Q: How can a small helical binder cover a site where greasy side chains lie among charged ones, without burying polar groups unpaired? The target is an amino acid ABC transporter ATP-binding protein from Fructobacillus fructosus.

Target: MIQIQNLTKQFGDKTIFKNLSLTLDDGEILTVMGPSGIGKTTLIKVLTGLEEAQSGTITIENEQFPVGTPQVSKQFALIFQDFNLFPHLTMKENIELAPKIVKKEDLPSITQKTSELLRKLNITEQANLYPYQLSGGQKQRVAIARALAMEPQVIIYDEPTSGLDEQSTKQVESIMLQLKKEGVSQLVVTHDLPFEKNISDRTFDFTKEVSK

Starting minibinder: MKFEDLSEEVKKYLKEDEDSKAFLVIQYGPQFKDEKELVKLVRLQFPEISEGNAEEIVKYIQDLIANQ

This is the structural model for those sequences.
Amino acid sequence: MIQIQNLTKQFGDKTIFKNLSLTLDDGEILTVMGPSGIGKTTLIKVLTGLEEAQSGTITIENEQFPVGTPQVSKQFALIFQDFNLFPHLTMKENIELAPKIVKKEDLPSITQKTSELLRKLNITEQANLYPYQLSGGQKQRVAIARALAMEPQVIIYDEPTSGLDEQSTKQVESIMLQLKKEGVSQLVVTHDLPFEKNISDRTFDFTKEVSK
Amino acid sequence: MKFEDLSEEVKKYLKEDEDSKAFLVIQYGPQFKDEKELVKLVRLQFPEISEGNAEEIVKYIQDLIANQ
Repeated sequence: MIQIQNLTKQFGDKTIFKNLSLTLDDGEILTVMGPSGIGKTTLIKVLTGLEEAQSGTITIENEQFPVGTPQVSKQFALIFQDFNLFPHLTMKENIELAPKIVKKEDLPSITQKTSELLRKLNITEQANLYPYQLSGGQKQRVAIARALAMEPQVIIYDEPTSGLDEQSTKQVESIMLQLKKEGVSQLVVTHDLPFEKNISDRTFDFTKEVSK
Repeated sequence: MKFEDLSEEVKKYLKEDEDSKAFLVIQYGPQFKDEKELVKLVRLQFPEISEGNAEEIVKYIQDLIANQ
């Protein structure tokens, strides 16, 4: 279980949220719902260390940390709305880039783990393709594989169905439900009600739960 | 630009980062299309970094997302 407590974020004199608290249970899919621009993206940037917050704490495994602590922020792997796959790298190269630079594992170990992720997500035969050669669902699987390669406690999705057709959306749902079955904790920022209904264990409504 | 082309000091920032600050910069840096915002991310993760080394990291990240 992860507990976020009393999180406050301001840009200058503009308050985005104040005293926001939220919990994520082990192996849960928690959806964060609300209209575009209300602060959902700011929340996930604060959790992943991409933005500073004025105050707040995160409790992981009964140990409490200030929000923005890098060792804690790395436990949250964010998948952006447009996936942000590097267009000049193959799927394999996209997955391996961060581990090769920042993990102290040797290359054979990284390659083996990448092969296992490709098999797990059923994209092995596409390993040497570039993002422009992939379907939306295949790009999503690569983005998930890249996130999993750093062994996070939580995967965070920013509007994962935005711009996808119905078939690609169902592929996203399927992989997220598979990861839930494997015990992966997931936090989803979305305003897609049908999608939320299909995958969510619990909903945090930003408009109801967040003060300004 | 390849990782191996970076200066030795910048390589240390990215390779010897025990606190996973390099992970945040490498994994998420491409989201920042504005160079000033990318510089802010780098300085946020590496507060004591020199301006030259921060600019080198920024150029590397921009090359990752722009290179063909």

A: It needs to match both shape and chemistry. All structures and binding outcomes here are computed, not measured.

Q: Each candidate is compared with the working design, the best so far. What does leucine in place of Asn67, in binder helix 4, do?

A: It is predicted to be tolerated, without gain, so the working design stays. Asn67 touches target His88 and makes a backbone hydrogen bond to it. Leucine finds no steady partner, suggesting that this contact is dispensable.

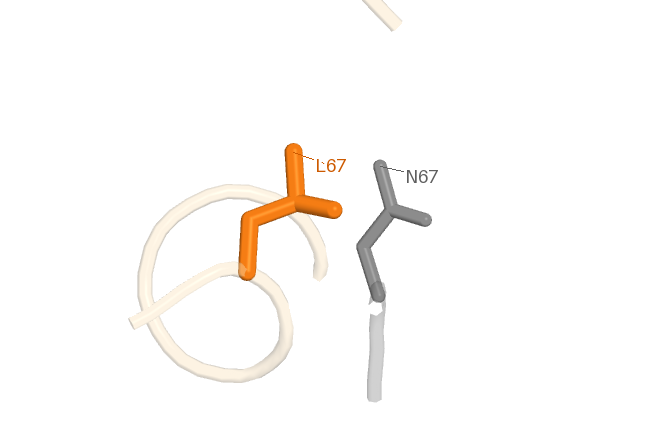
Leucine (orange) in place of Asn67 (gray), with the old binder overlaid on the new pose and no target residue (otherwise blue) near enough to draw. The close-ups each come from a single predicted structure, whose polar contacts are dashed; the description keeps to bonds found in a majority of the models.

Q: What about glutamine in place of Glu16, tyrosine in place of Leu24, lysine in place of Gln31 and leucine in place of Ile65?

A: This candidate underperforms in silico and cannot be placed reliably. Beforehand, Glu16 has no steady partner, Leu24 grazes target Thr48, Gly49 and Ser73, and Gln31 and Ile65 meet target Phe80 and Phe86 respectively. Tyrosine might crowd helix 2 against the target, but no substitution is isolated.

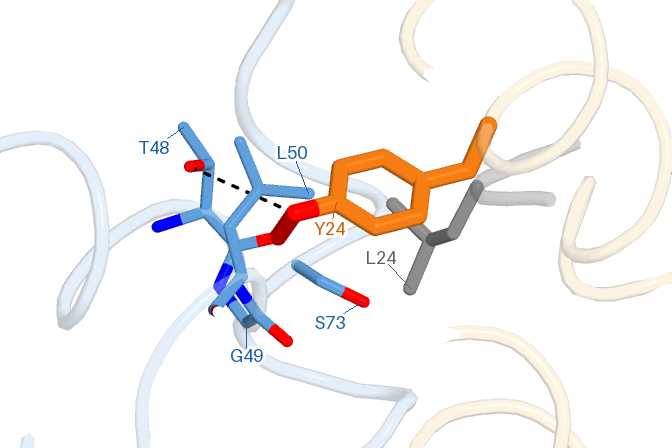
Tyrosine in place of Leu24, with target Thr48, Gly49, Leu50 and Ser73.

Q: And glycine in place of Gln27, in helix 2?

A: The model makes this less likely to bind and finds no dependable arrangement. Gln27 rests against target Arg146. Glycine removes that side chain and may also loosen the helix.

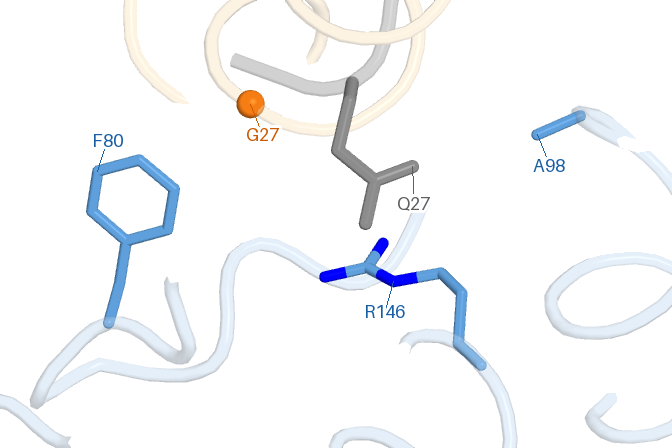
Glycine in place of Gln27, with target Phe80, Ala98 and Arg146.

Q: How does phenylalanine in place of Tyr60, in helix 4, fare?

A: It performs about equally in silico and is not kept. Either ring lies against target Ile101, so the hydroxyl appears unnecessary.

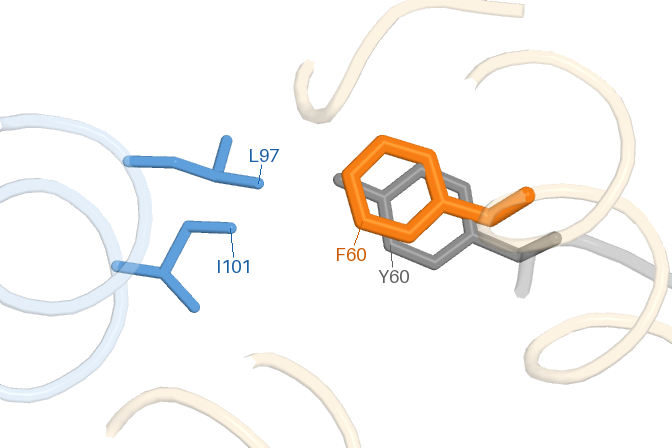
Phenylalanine in place of Tyr60, with target Leu97 and Ile101.

Q: What happens with histidine in place of Ala22, in helix 2?

A: It is predicted to be damaging. Alanine's methyl group sits against target Val102, whereas the histidine candidate has no reliable placement. A larger, polar ring probably fits poorly there.

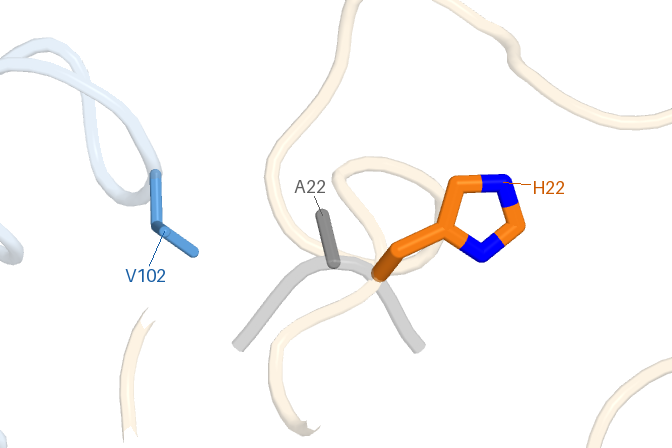
Histidine in place of Ala22, with target Val102.

Q: And tyrosine in place of Glu18, in the same helix?

A: The modelled interface improves greatly, and this becomes the working design. Glutamate has no steady contact, but tyrosine hydrogen-bonds to the backbone of target Ile101 and lies against Ile101, Val102 and Lys104. A ring with a polar tip plausibly suits this mix of hydrocarbon and exposed backbone.

The binder also shifts. Its Asp19 reaches target Val102, and its Gln27 gains backbone hydrogen bonds with target Leu78 and Asn84, while its Phe3, Ser20 and Lys21 lose packing contacts.

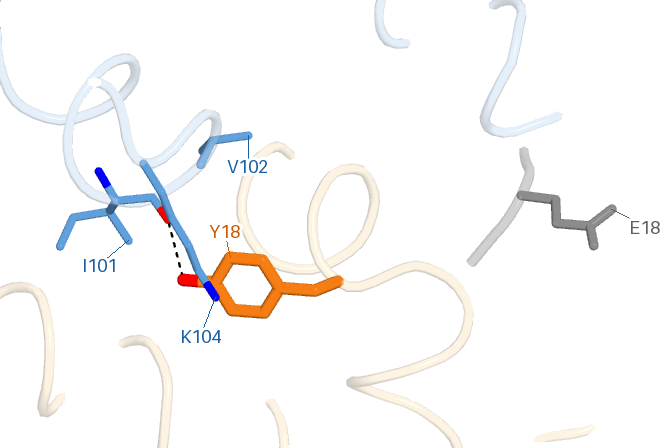
Tyrosine in place of Glu18, with target Ile101, Val102 and Lys104, the old binder overlaid on the new pose.

Q: What of glutamine in place of Ser20, valine in place of Gln27, methionine in place of Tyr28 and isoleucine in place of Gln68?

A: This is expected to be a far weaker binder. The pose moves, and in helix 2, position 20 loses a hydrogen bond to target Lys74, position 27 its bonds to Leu78 and Asn84, and position 28 its packing against Leu50 and Phe80. At the binder's tail, Ile68 keeps target Leu97 but trades Lys100 and Ile101 for Leu89. Any of these losses could contribute.

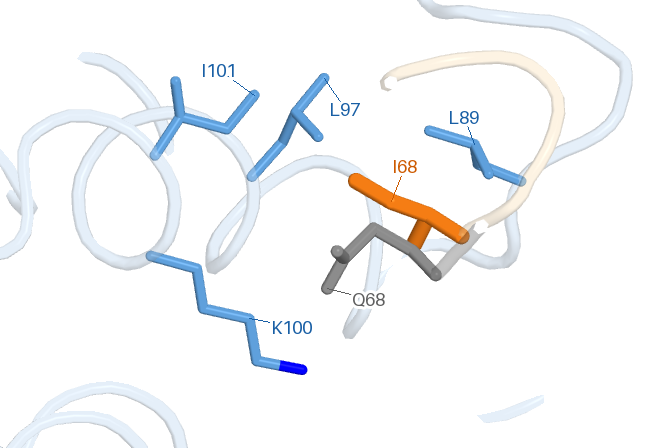
Isoleucine in place of Gln68, with target Leu89, Leu97, Lys100 and Ile101.

Q: How about arginine in place of Phe23 and lysine in place of Gln31, both in helix 2?

A: The pair outperforms the working design in silico and is carried forward. Arg23 retains contact with target Lys74 and adds Val102. Lys31 preserves contacts with target Phe80 and Asn84 and adds a salt bridge to Asp82. That charge pairing may help offset hydrogen bonds lost by binder Gln27, Gln45 and Gln68, though neither substitution is tested alone.

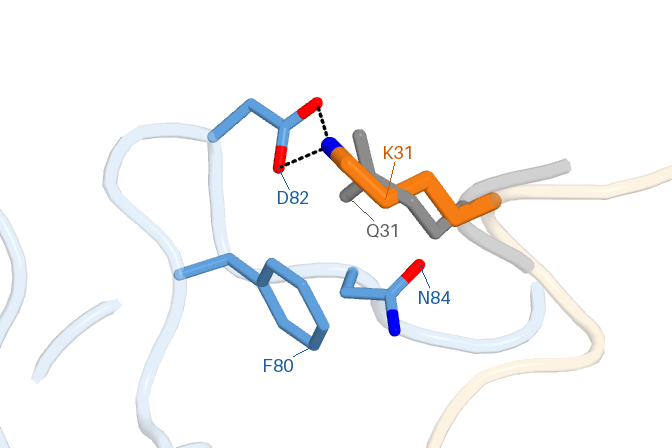
Lysine in place of Gln31, with target Phe80, Asp82 and Asn84.

Q: And leucine in place of Tyr18 with tyrosine in place of Gln45?

A: By the model, binding is far less likely, and no trustworthy pose emerges. Leucine cannot reproduce tyrosine's hydrogen bond to target Ile101. In helix 3, Gln45 touches target Pro70 and hydrogen-bonds to Ser73, where a ring may be too bulky. Either change could be responsible.

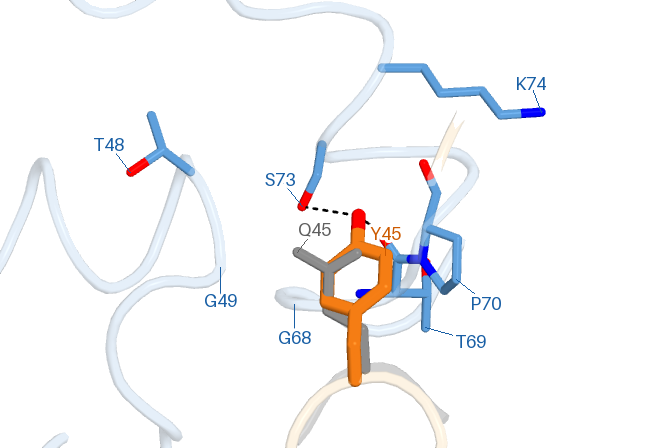
Tyrosine in place of Gln45, with target residues including Gly49, Pro70 and Ser73.

Q: What does asparagine in place of Leu41, in helix 3, do?

A: The modelled interface deteriorates. Both side chains touch target Leu50, but a polar amide is presumably a poorer partner for it. Binder Ile65 also loses contact with target Leu97.

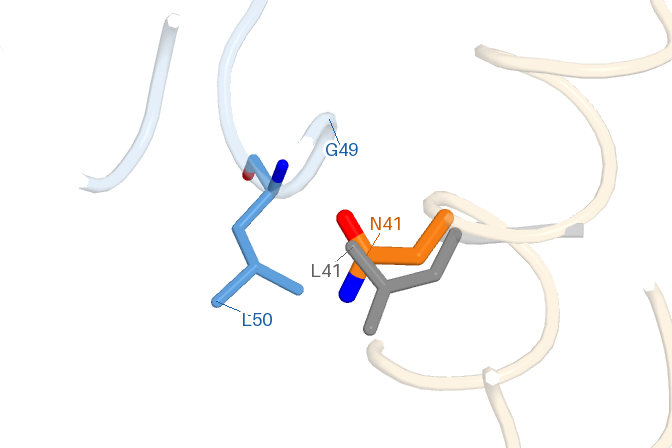
Asparagine in place of Leu41, with target Gly49 and Leu50.

Q: And valine in place of Ile65, in helix 4?

A: It is predicted to be neutral, leaving the working design unchanged. The shorter side chain still reaches target Phe86 and Leu97. Binder Gln68 regains its hydrogen bond to target Lys100, without evident benefit.

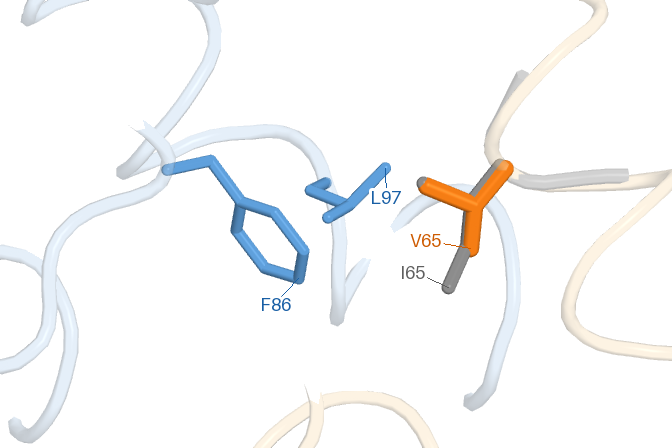
Valine in place of Ile65, with target Phe86 and Leu97.

Q: What about glutamate in place of Asp19, phenylalanine in place of Arg23, valine in place of Ile26 and valine in place of Ile65?

A: Together they are predicted to be advantageous, and all enter the working design. Glu19, longer than aspartate, keeps target Val102 and forms a salt bridge with Lys74. Phe23 touches target Lys74 but gives up Val102, which binder Val26 adds to its contacts with Leu97, Ala98 and Ile101. Binder Tyr18 loses some packing, while Gln68 hydrogen-bonds to target Lys100. Val65 keeps its partners and is neutral alone, so the gain probably arises in helix 2.

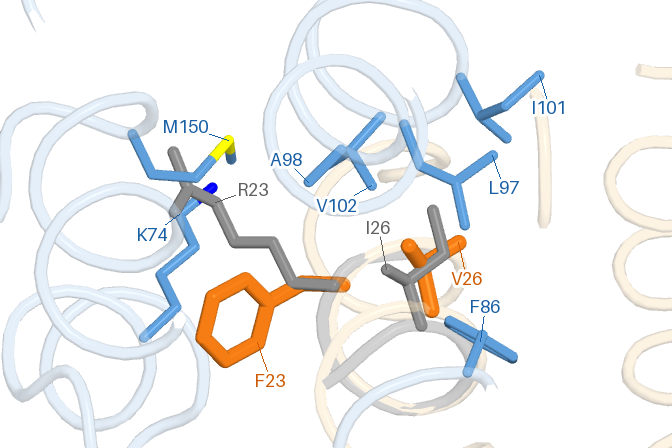
Valine in place of Ile26 and phenylalanine in place of Arg23, with target residues including Lys74, Leu97, Ala98, Ile101 and Val102.

Q: How do arginine in place of Ser20 and isoleucine in place of Phe46 fare?

A: They underperform badly in silico. Ser20 only brushes target Pro70, Gln71 and Lys74. Arginine settles against Pro70, while loop position 46 loses its contact with that proline. Binder Glu19 and Phe23 both let go of target Lys74, perhaps disturbed by their larger neighbour, although the missing ring could matter too.

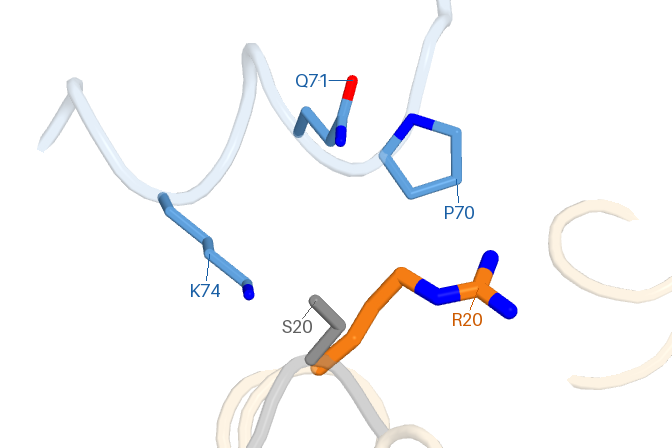
Arginine in place of Ser20, with target Pro70, Gln71 and Lys74.

Q: What of lysine in place of Glu19, phenylalanine in place of Ser20, methionine in place of Phe23 and glutamate in place of Pro30?

A: A much weaker binder is expected, with no credible placement. Glu19 and Phe23 normally engage target Lys74, which a lysine could repel, and position 20 again grows. Pro30 fits against target Asn84, Leu85 and Phe86, where a charge may be unwelcome. These helix 2 effects cannot be separated.

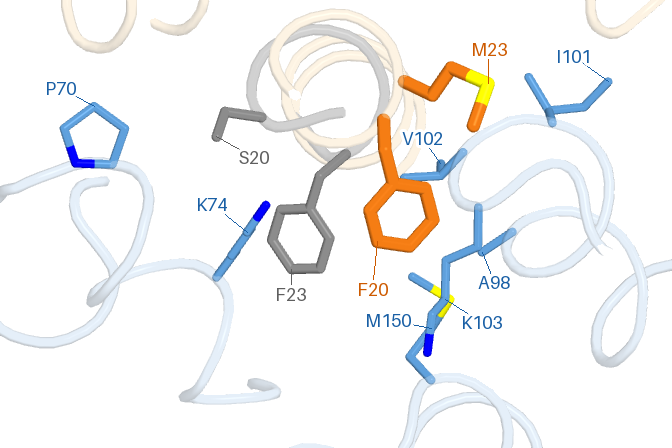
Phenylalanine in place of Ser20 and methionine in place of Phe23, overlaid on the earlier pose, with target residues including Pro70, Lys74 and Met150.

Q: And tyrosine in place of Val26 with arginine in place of Lys33?

A: The modelled interface deteriorates sharply. Loop position 33 has no steady partner either way. Tyr26 gains target Phe86 and a hydrogen bond to Arg146, but both it and binder Leu64 lose target Ile101. Crowding is possible, though the contacts do not explain so large a drop.

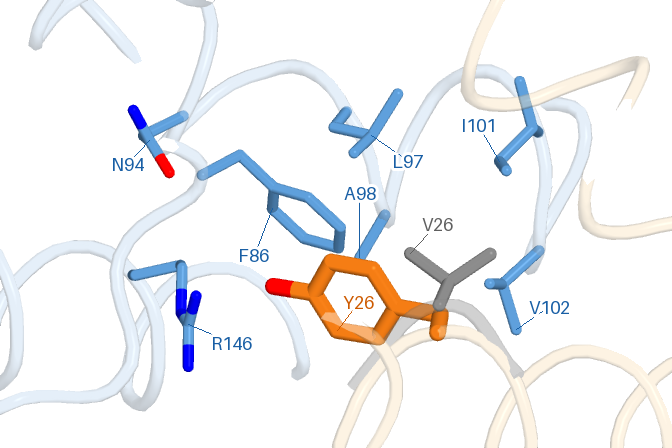
Tyrosine in place of Val26, with target residues including Phe86, Ile101 and Arg146.

Q: Which design comes out best overall?

A: The one carrying Tyr18, Glu19, Val26, Lys31 and Val65, with Phe23 restored. It far outperforms the start in silico, and its interface is confidently predicted.

Final design: MKFEDLSEEVKKYLKEDYESKAFLVVQYGPKFKDEKELVKLVRLQFPEISEGNAEEIVKYIQDLVANQ

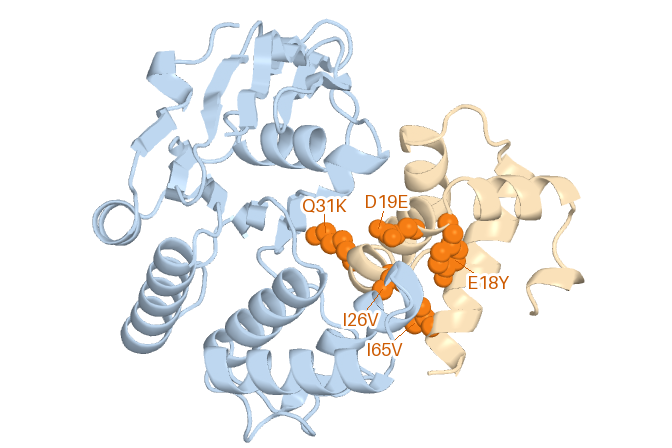
The final complex, with the target pale blue, the binder pale orange and side chains that differ from the start as orange spheres.

Q: What does this target want from a binder?

A: The predictions favor an interface carried by helix 2. The clearest evidence supports tyrosine at binder position 18, hydrogen-bonded to the backbone of target Ile101. Compact, nonpolar Ala22 and Val26 meet the patch around target Val102, while Tyr28 covers target Leu50 and Phe80, and Pro30 meets target Phe86. Binder Glu19 and Lys31 complement target Lys74 and Asp82, although both arrive alongside other substitutions. On the flanks, the model prefers leucine at 41 and accepts isoleucine or valine at 65.

The predictions argue against histidine at 22, glycine at 27 and a polar amide at 41. Less certainly, because the evidence comes from combinations, they also discourage bulk at 20 or 26 and a positive charge at 19.